A binder for this bacterial PAS domain-containing protein had to cover a largely nonpolar surface, built from helices and strands and bordered by charged side chains. The chemical problem was to bury that surface closely while leaving polar groups with partners or access to water.

Target sequence: MKFREKMKELEIQDALEYTERIINTMHDPLIILYEDLKVALASRSFYQAFDVKPEETEGQFIYDLGNFQWDILKLRQLLEEILPRTESFDNFEVEHDFPGIGKRIMSLNACRFYLEANRTKLIIITIKDITDRKMIDSLRNKVMELEERLKKYPENPH

Starting binder, a 75-residue minibinder: SDEERRLRRLRRAYRIAFIAAVIAVLSAVFLLLDPNATPEERAERREELRELVEEAEEIIEKGRREIREAERRAR

Here is the predicted structure of the unmutated complex.
């Protein structure tokens, strides 16, 4: 049963609303997974950034999202190889070409946590799009290179 | 620079506080899903969740203001 449907069944929809308010305060995309990598909940910014819909996301394997566009080798490495051996991993960079959106460079921060009361294991992933930062850094390096070249030529060359 | 290092530390602290707030809220929500909870226990936990969310929102907004101010200084 999907997380949203369970909340409705128990008539605690206000708890869902509160949960969404908190995760939606962050403008970086956020997605919460169960241990089996099915999506429990995602932030509004996640849906907007990656052009996917809640009804096509909740309860699905993360790799299946957006018609399998999220089946990314480095993401599998993080979720299946790295994260199981640690509680968290920060600044994991993934470069991927999303159809309809374009090439993106993302910095992932992932952590696992265990809710002992319900014996539920969850994974929180935040995604920072660093594509523009990488472009700006590249341009800054180019400017620095040009400035070094200009120092080799006097202001009044003859 | 000192301002860039301060900004980096502020952004890290904000990220940690935000994730901690999400974990706390999820913990409180999952306590509401306990099938063995009495109606009275569930009502109490719902009120605690409401209070927790309000506190989390205040802390998060305060952190966002501090980051925005630090970004202005670093320009």
């Amino acid at each position: 049963m999907k997380f949203r449907e369970k909340m409705k069944e128990l008539e605690i929809q206000d708890a869902l609303e509160y949960t969404e308010r908190i995760i939606n305060t962050m403008h970086d995309p956020l997605i919460i997974l169960y241990e089996d990598l099915k999506v429990a909940l995602a932030s509004r910014s996640f849906y907007q950034a990656f052009d996917v819909k809640p009804e096509e996301t909740e309860g699905q394997f993360i790799y299946d999202l957006g018609n399998f566009q999220w089946d990314i080798l480095k993401l599998r490495q993080l979720l299946e190889e790295i994260l199981p051996r640690t509680e968290s991993f920060d600044n994991f960079e993934v470069e991927h070409d999303f159809p309809g959106i374009g090439k993106r460079i993302m910095s992932l921060n992932a952590c696992r946590f265990y809710l002992e009361a319900n014996r539920t294991k969850l994974i929180i992933i935040t995604i920072k799009d660093i594509t523009d930062r990488k472009m700006i850094d590249s341009l800054r390096n180019k400017v620095m290179e040009l400035e070094e070249r200009l120092k080799k030529y006097p202001e009044n060359p003859h | 620079s000192d301002e860039e290092r301060r900004l980096r530390r502020l952004r890290r602290a904000y990220r940690i506080a935000f994730i901690a707030a999400v974990i706390a809220v999820l913990s409180a929500v999952f306590l509401l899903l306990d099938p063995n909870a009495t109606p009275e226990e569930r009502a109490e936990r719902r009120e605690e969740l409401r209070e927790l969310v309000e506190e989390a929102e205040e802390i998060i907004e305060k952190g966002r203001r501090e980051i925005r101010e630090a970004e202005r200084r670093a320009r």

Every structure and outcome here was a computational prediction, not a laboratory measurement. The binder's first helix lay across the target's nonpolar face, while its second ran along the target helix bearing Asp14, Tyr18 and Arg21. Each mutant was made from, and compared with, the best design so far, called the parent.

## Positions 32 and 33

For the mutant combining leucine 32 to isoleucine with leucine 33 to asparagine, predicted affinity declined sharply. Binder Leu32 had only grazed the target, whereas Leu33 had packed against target Lys6, Met7, Leu10 and Ile12. An amide may have suited that greasy patch poorly, but the mutant could not be placed reliably and neither edit was isolated.

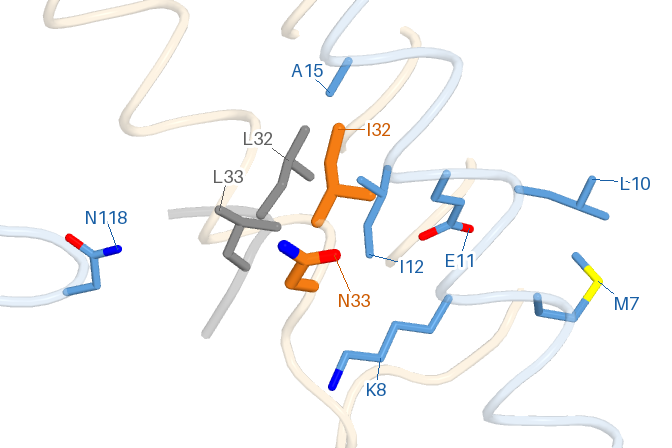
Leucine 32 to isoleucine and leucine 33 to asparagine near target Met7, Leu10 and Ile12, with old side chains gray, new ones orange and target residues blue. Here and below, any dashes link polar atoms that lie close in one sampled model; a bond that most other predictions lack is treated as absent in the text.

## Position 23

Isoleucine 23 to glutamine was predicted to strengthen binding, and this mutant became the parent. Both side chains packed against target Phe113, so the contacts did not explain the gain. Glutamine can lay its methylenes on a ring while keeping its amide solvated, which may have suited this position.

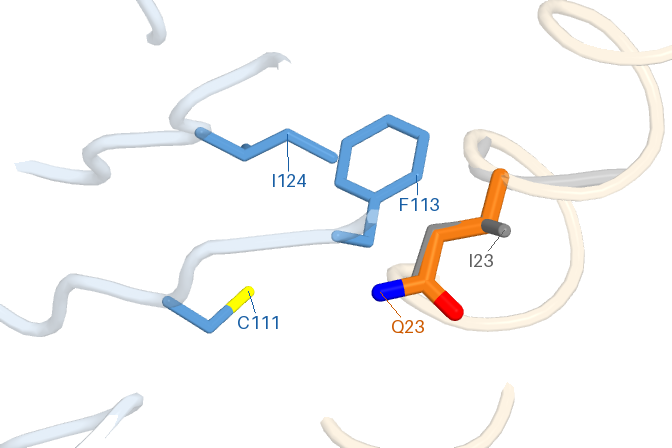
Isoleucine 23 to glutamine beside target Cys111, Phe113 and Ile124.

## Position 52

Changing leucine 52 to threonine enhanced predicted binding, and the edit was kept. Neither residue touched the target consistently, and binder Arg64 lost its hydrogen bond to the backbone of target Thr25. Any benefit was presumably indirect.

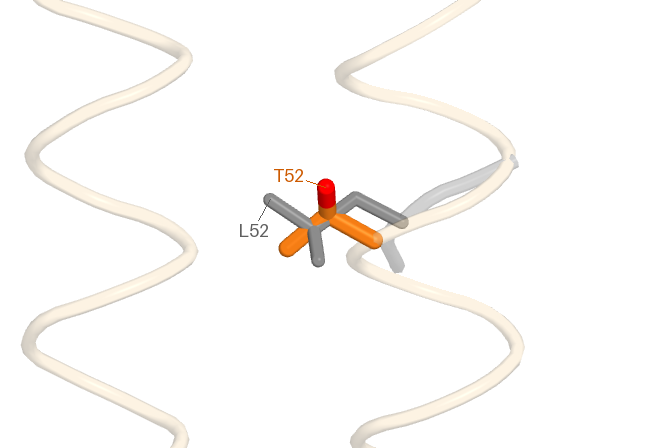
Leucine 52 to threonine, with no target residue close enough to draw.

## Positions 23 and 60

For glutamine 23 to isoleucine with isoleucine 60 to leucine, the predicted outcome was a loss of affinity. Binder residue 23 still met target Phe113, but residue 60 traded packing on target Ile22 for a glancing contact with Thr25, and binder Leu26 left target Ile32. Giving up the favorable glutamine plausibly contributed.

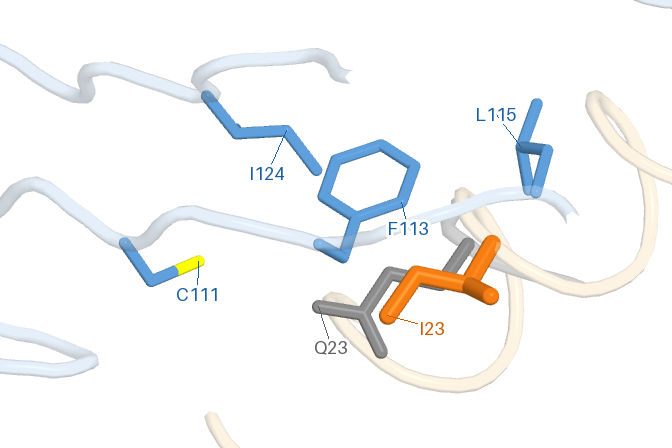
Glutamine 23 to isoleucine near target Phe113 and Ile124.

## Position 31

For the leucine 31 to valine mutant, predicted affinity held steady, and the parent was retained. The shorter side chain still reached target Ala117, suggesting that this contact did not need leucine's length.

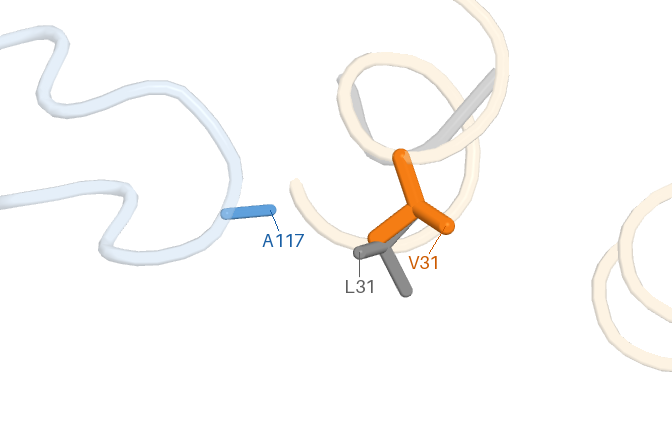
Leucine 31 to valine beside target Ala117.

## Positions 22 and 23

Valine 22 to alanine with glutamine 23 to isoleucine was predicted to weaken binding greatly, and no dependable binding mode emerged. Binder Val22 had packed against target Ile23 and Ile124. Alanine may have left a cavity there, compounding the loss of the glutamine.

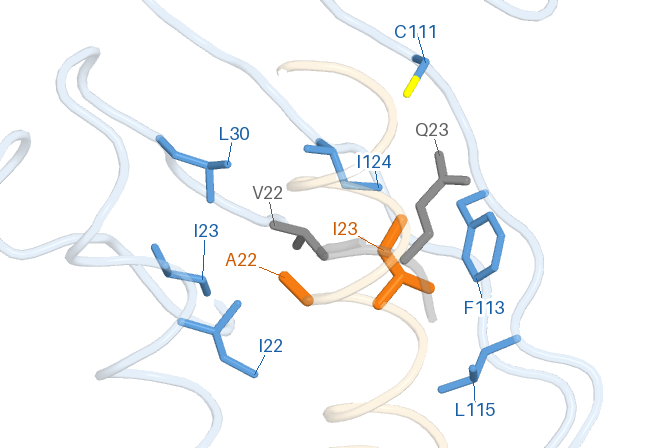
Valine 22 to alanine and glutamine 23 to isoleucine near target Ile23, Phe113 and Ile124.

## Positions 31 and 57

Changing leucine 31 to isoleucine and glutamate 57 to threonine impaired predicted binding. Binder Ile31 preserved the contact with target Ala117. Glu57 had formed a salt bridge with target Arg21 and packed on Ile22, whereas the short, neutral threonine only brushed Ile22, making this edit the likelier cause.

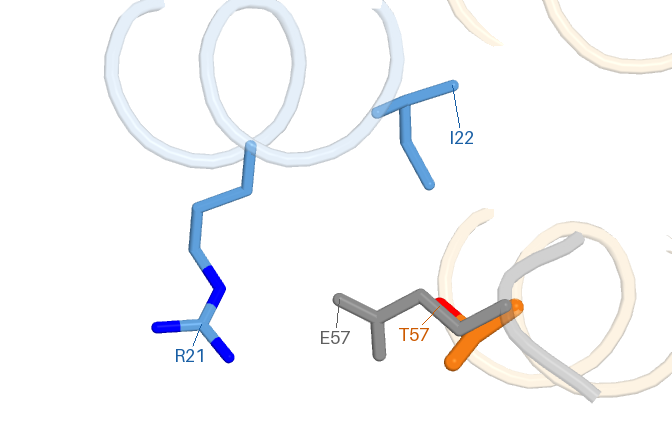
Glutamate 57 to threonine near target Arg21 and Ile22.

## Position 33

For leucine 33 to threonine, the prediction was essentially no change in affinity, and the edit was not kept. Threonine still packed against target Lys6, Met7 and Leu10, though not Ile12. The patch apparently tolerated some polarity, perhaps because threonine retains a methyl group.

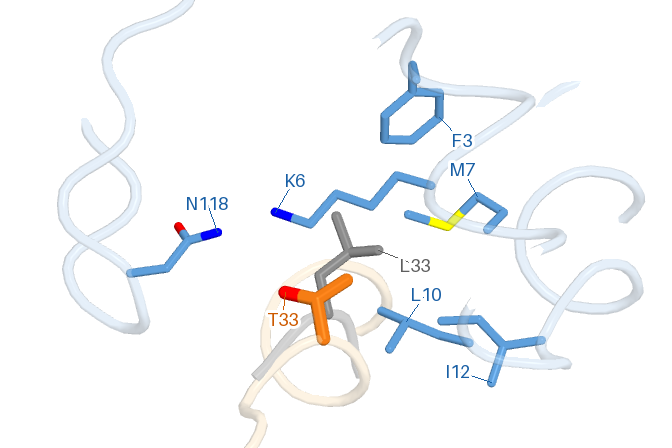
Leucine 33 to threonine among target Lys6, Met7, Leu10 and Ile12.

## Positions 23, 26, 49 and 53

With glutamine 23 to isoleucine, leucine 26 to valine, leucine 49 to isoleucine and valine 53 to alanine, modelled affinity fell steeply and the binder's placement became uncertain. In the parent, Leu26 had covered target Ile32 and Phe113, while Leu49 and Val53 flanked target Tyr18. Shrinking or reshaping these side chains together probably loosened both helices' fit.

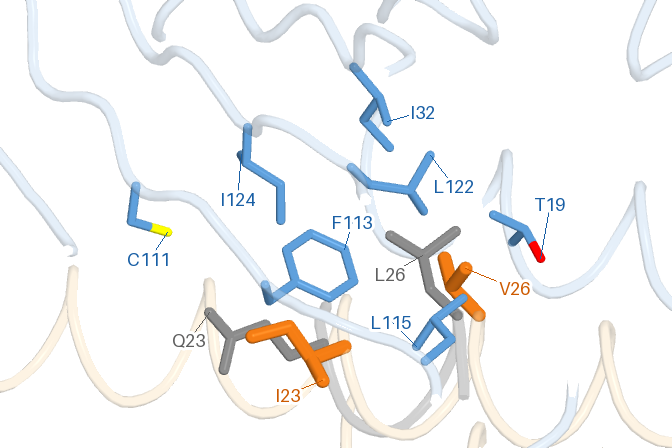
Leucine 26 to valine and glutamine 23 to isoleucine near target Ile32, Phe113 and Ile124.

## Positions 15 and 18

Arginine 15 to histidine with phenylalanine 18 to tyrosine was predicted to strengthen binding, and both edits were carried forward. Binder Arg15 had by then only skimmed target Asn109, whereas histidine packed on Thr126. The new tyrosine kept the ring's contacts with target Met26 and Leu30, added packing on Ile22, and hydrogen-bonded to the backbone of Ile22 and Ile23. Either edit, or both, could have supplied the gain.

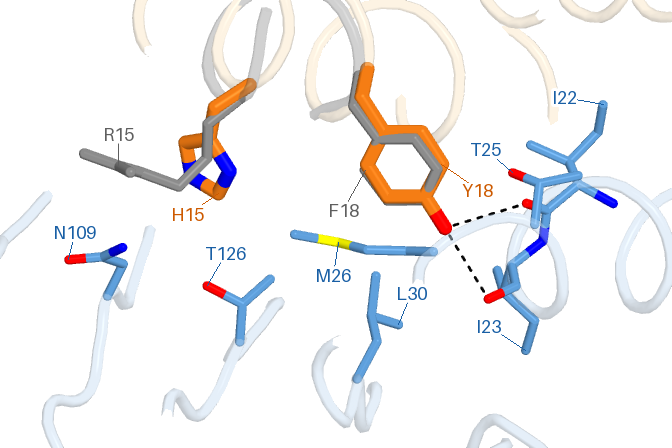
Arginine 15 to histidine and phenylalanine 18 to tyrosine near target Ile22, Ile23, Met26 and Thr126.

## Position 48

Changing glutamate 48 to arginine had no net effect on predicted binding, so the parent stood. Neither side chain engaged the target steadily, consistent with indifference to charge here.

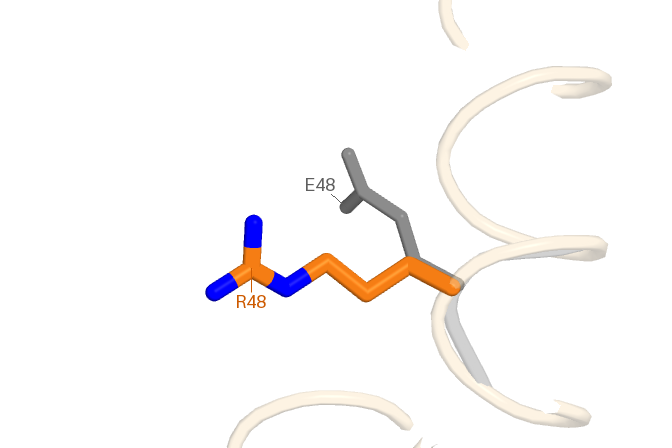
Glutamate 48 to arginine, with no target residue within drawing range.

## Positions 27, 32, 46 and 64

For serine 27 to glutamate, leucine 32 to tryptophan, arginine 46 to asparagine and arginine 64 to phenylalanine, the predicted outcome was a large loss of affinity. No trustworthy complex was obtained. Binder Arg46 had formed a salt bridge with target Asp14, while the other three had made only marginal contacts. Losing that charge pair, or crowding nonpolar surface with glutamate or tryptophan, could have been responsible.

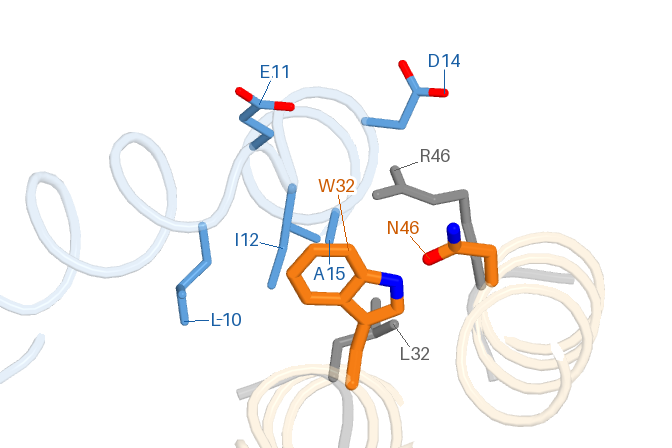
Arginine 46 to asparagine and leucine 32 to tryptophan near target Leu10, Ile12 and Asp14.

## Positions 46 and 49

For the mutant pairing arginine 46 to isoleucine with leucine 49 to arginine, predicted affinity declined sharply. Binder Ile46 made no lasting contact. Arg49 took over the salt bridge to target Asp14 and still touched Ala15, but lacked leucine's packing on target Tyr18. Relocating the charge apparently did not compensate for the lost nonpolar contact.

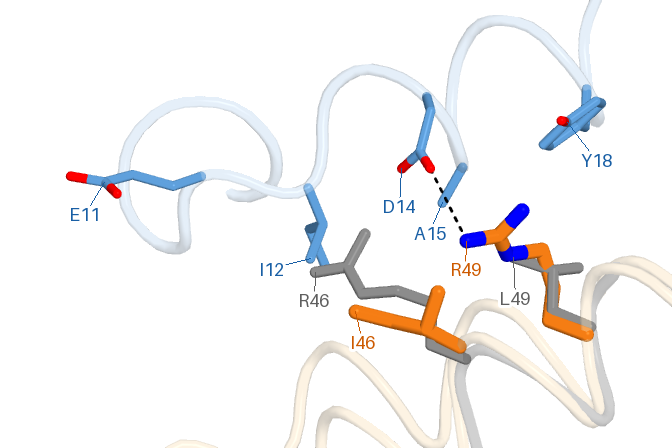
Arginine 46 to isoleucine and leucine 49 to arginine near target Asp14, Ala15 and Tyr18.

## Positions 15 and 23

Histidine 15 to arginine with glutamine 23 to isoleucine was predicted to weaken binding. The binder's arginine gave up packing on target Thr126 for faint contacts with Met26, Asp90 and Asn109, while residue 23 kept target Phe113 and Ile124. Because isoleucine had already proved less favorable, the histidine's own contribution remained unresolved.

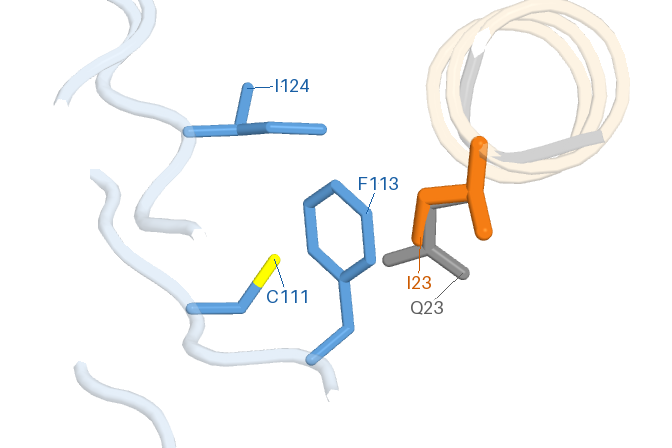
Glutamine 23 to isoleucine beside target Cys111, Phe113 and Ile124.

## Position 67

Changing isoleucine 67 to valine left predicted binding about the same, and the edit was dropped. Neither residue made steady contact with the target, and a few contacts lost around binder Val29 and Phe30 carried no evident cost.

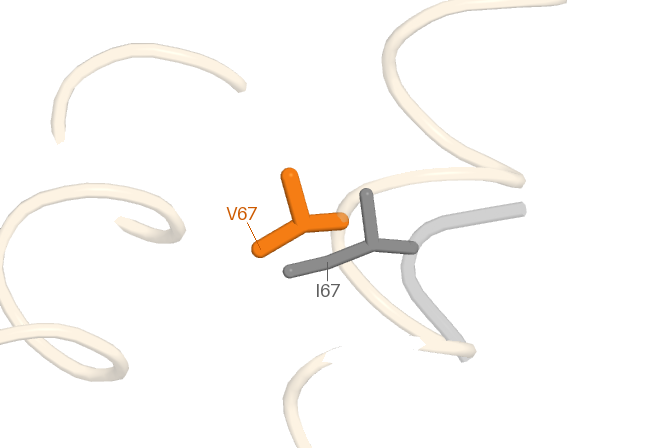
Isoleucine 67 to valine, with no target residue near enough to show.

## Positions 16, 31, 44 and 60

For isoleucine 16 to aspartate, leucine 31 to alanine, glutamate 44 to arginine and isoleucine 60 to leucine, the predicted outcome was a gain of affinity, and all four entered the parent. Binder residues 16 and 44 stayed off the interface, Ala31 only grazed target Asn118, and Leu60 gave up packing on target Ile22 and Thr25.

Elsewhere, binder His15 gained packing on target Asn109 and a hydrogen bond to Thr126, and binder Tyr14 reached target Met26, although binder Tyr18 lost its contacts with target Ile22. The first helix may have settled differently, but no single edit could be credited.

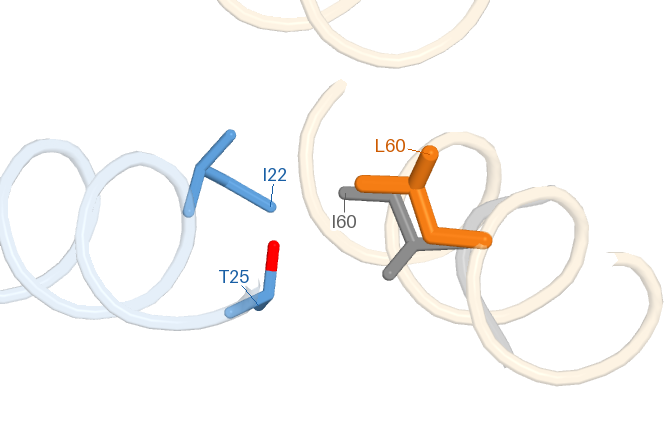
Isoleucine 60 to leucine near target Ile22 and Thr25.

## Positions 15, 29, 33 and 57

With histidine 15 to arginine, valine 29 to methionine, leucine 33 to alanine and glutamate 57 to aspartate, computed affinity declined. The binder's arginine formed a salt bridge with target Asp90 but lost the Thr126 contacts, and Ala33 exchanged target Lys6 and Ile12 for Met7. Binder Met29 extended to target Leu16 and Thr19, and Asp57 kept the bridge to target Arg21. The added contacts apparently failed to offset those surrendered.

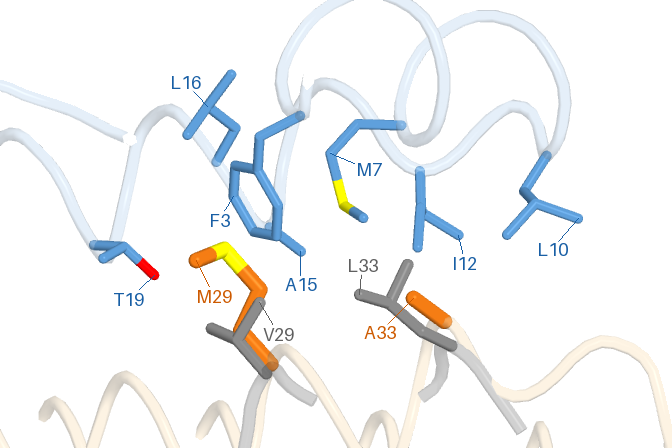
Valine 29 to methionine and leucine 33 to alanine near target Phe3, Met7, Ile12 and Thr19.

## Positions 26, 34, 46 and 60

Leucine 26 to methionine, aspartate 34 to glutamine, arginine 46 to isoleucine and leucine 60 to phenylalanine were together predicted to weaken binding. Binder Met26 added target Phe3, Phe113 and Leu122 to its Ile32 contact, Gln34 hydrogen-bonded to the backbone of target Ala117, and Phe60 packed on target Thr25. Binder Ile46 touched target Ile12 but forfeited the Asp14 salt bridge, a plausible though unisolated cause.

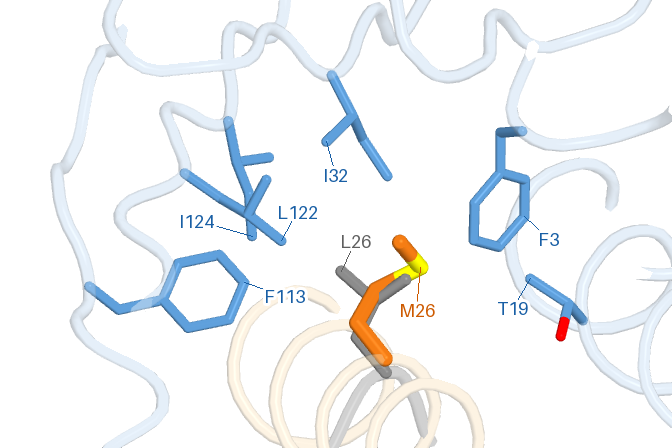
Leucine 26 to methionine among target Phe3, Ile32, Phe113 and Leu122.

## The resulting design

The best design carried His15, Asp16, Tyr18, Gln23, Ala31, Arg44, Thr52 and Leu60. It was predicted to bind far better than the starting binder, through a confidently modelled interface.

Final sequence: SDEERRLRRLRRAYHDAYIAAVQAVLSAVFALLDPNATPEERARRREELRETVEEAEEILEKGRREIREAERRAR

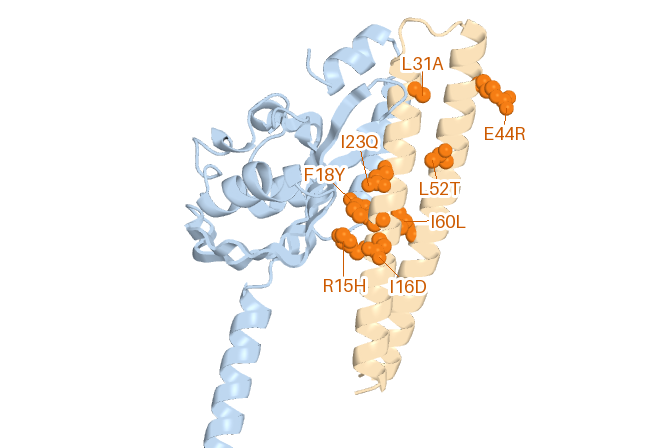
The final complex, with the target pale blue, the binder pale orange and side chains that differ from the start as orange spheres.

## What the target wanted

The predictions favored a nonpolar core on the first helix, with binder Val22 on target Ile23, Leu26 on Ile32, and Val29 and Phe30 around Phe3. Binder position 33 accepted leucine or threonine, and position 23 preferred glutamine to isoleucine beside target Phe113. Binder His15 and Tyr18, favored as a pair, combined ring packing with hydrogen bonds, histidine to target Asn109 and Thr126 and tyrosine to the backbone of target Ile23.

On the second helix, the predictions favored nonpolar Leu49 and Val53 against target Tyr18, flanked by a positive residue at 46 for target Asp14 and a negative one at 57 for target Arg21. They argued against breaking those charge pairs, shrinking core side chains or placing a charge at 49, although these changes were only tested alongside others. Extra contacts alone did not ensure higher predicted affinity.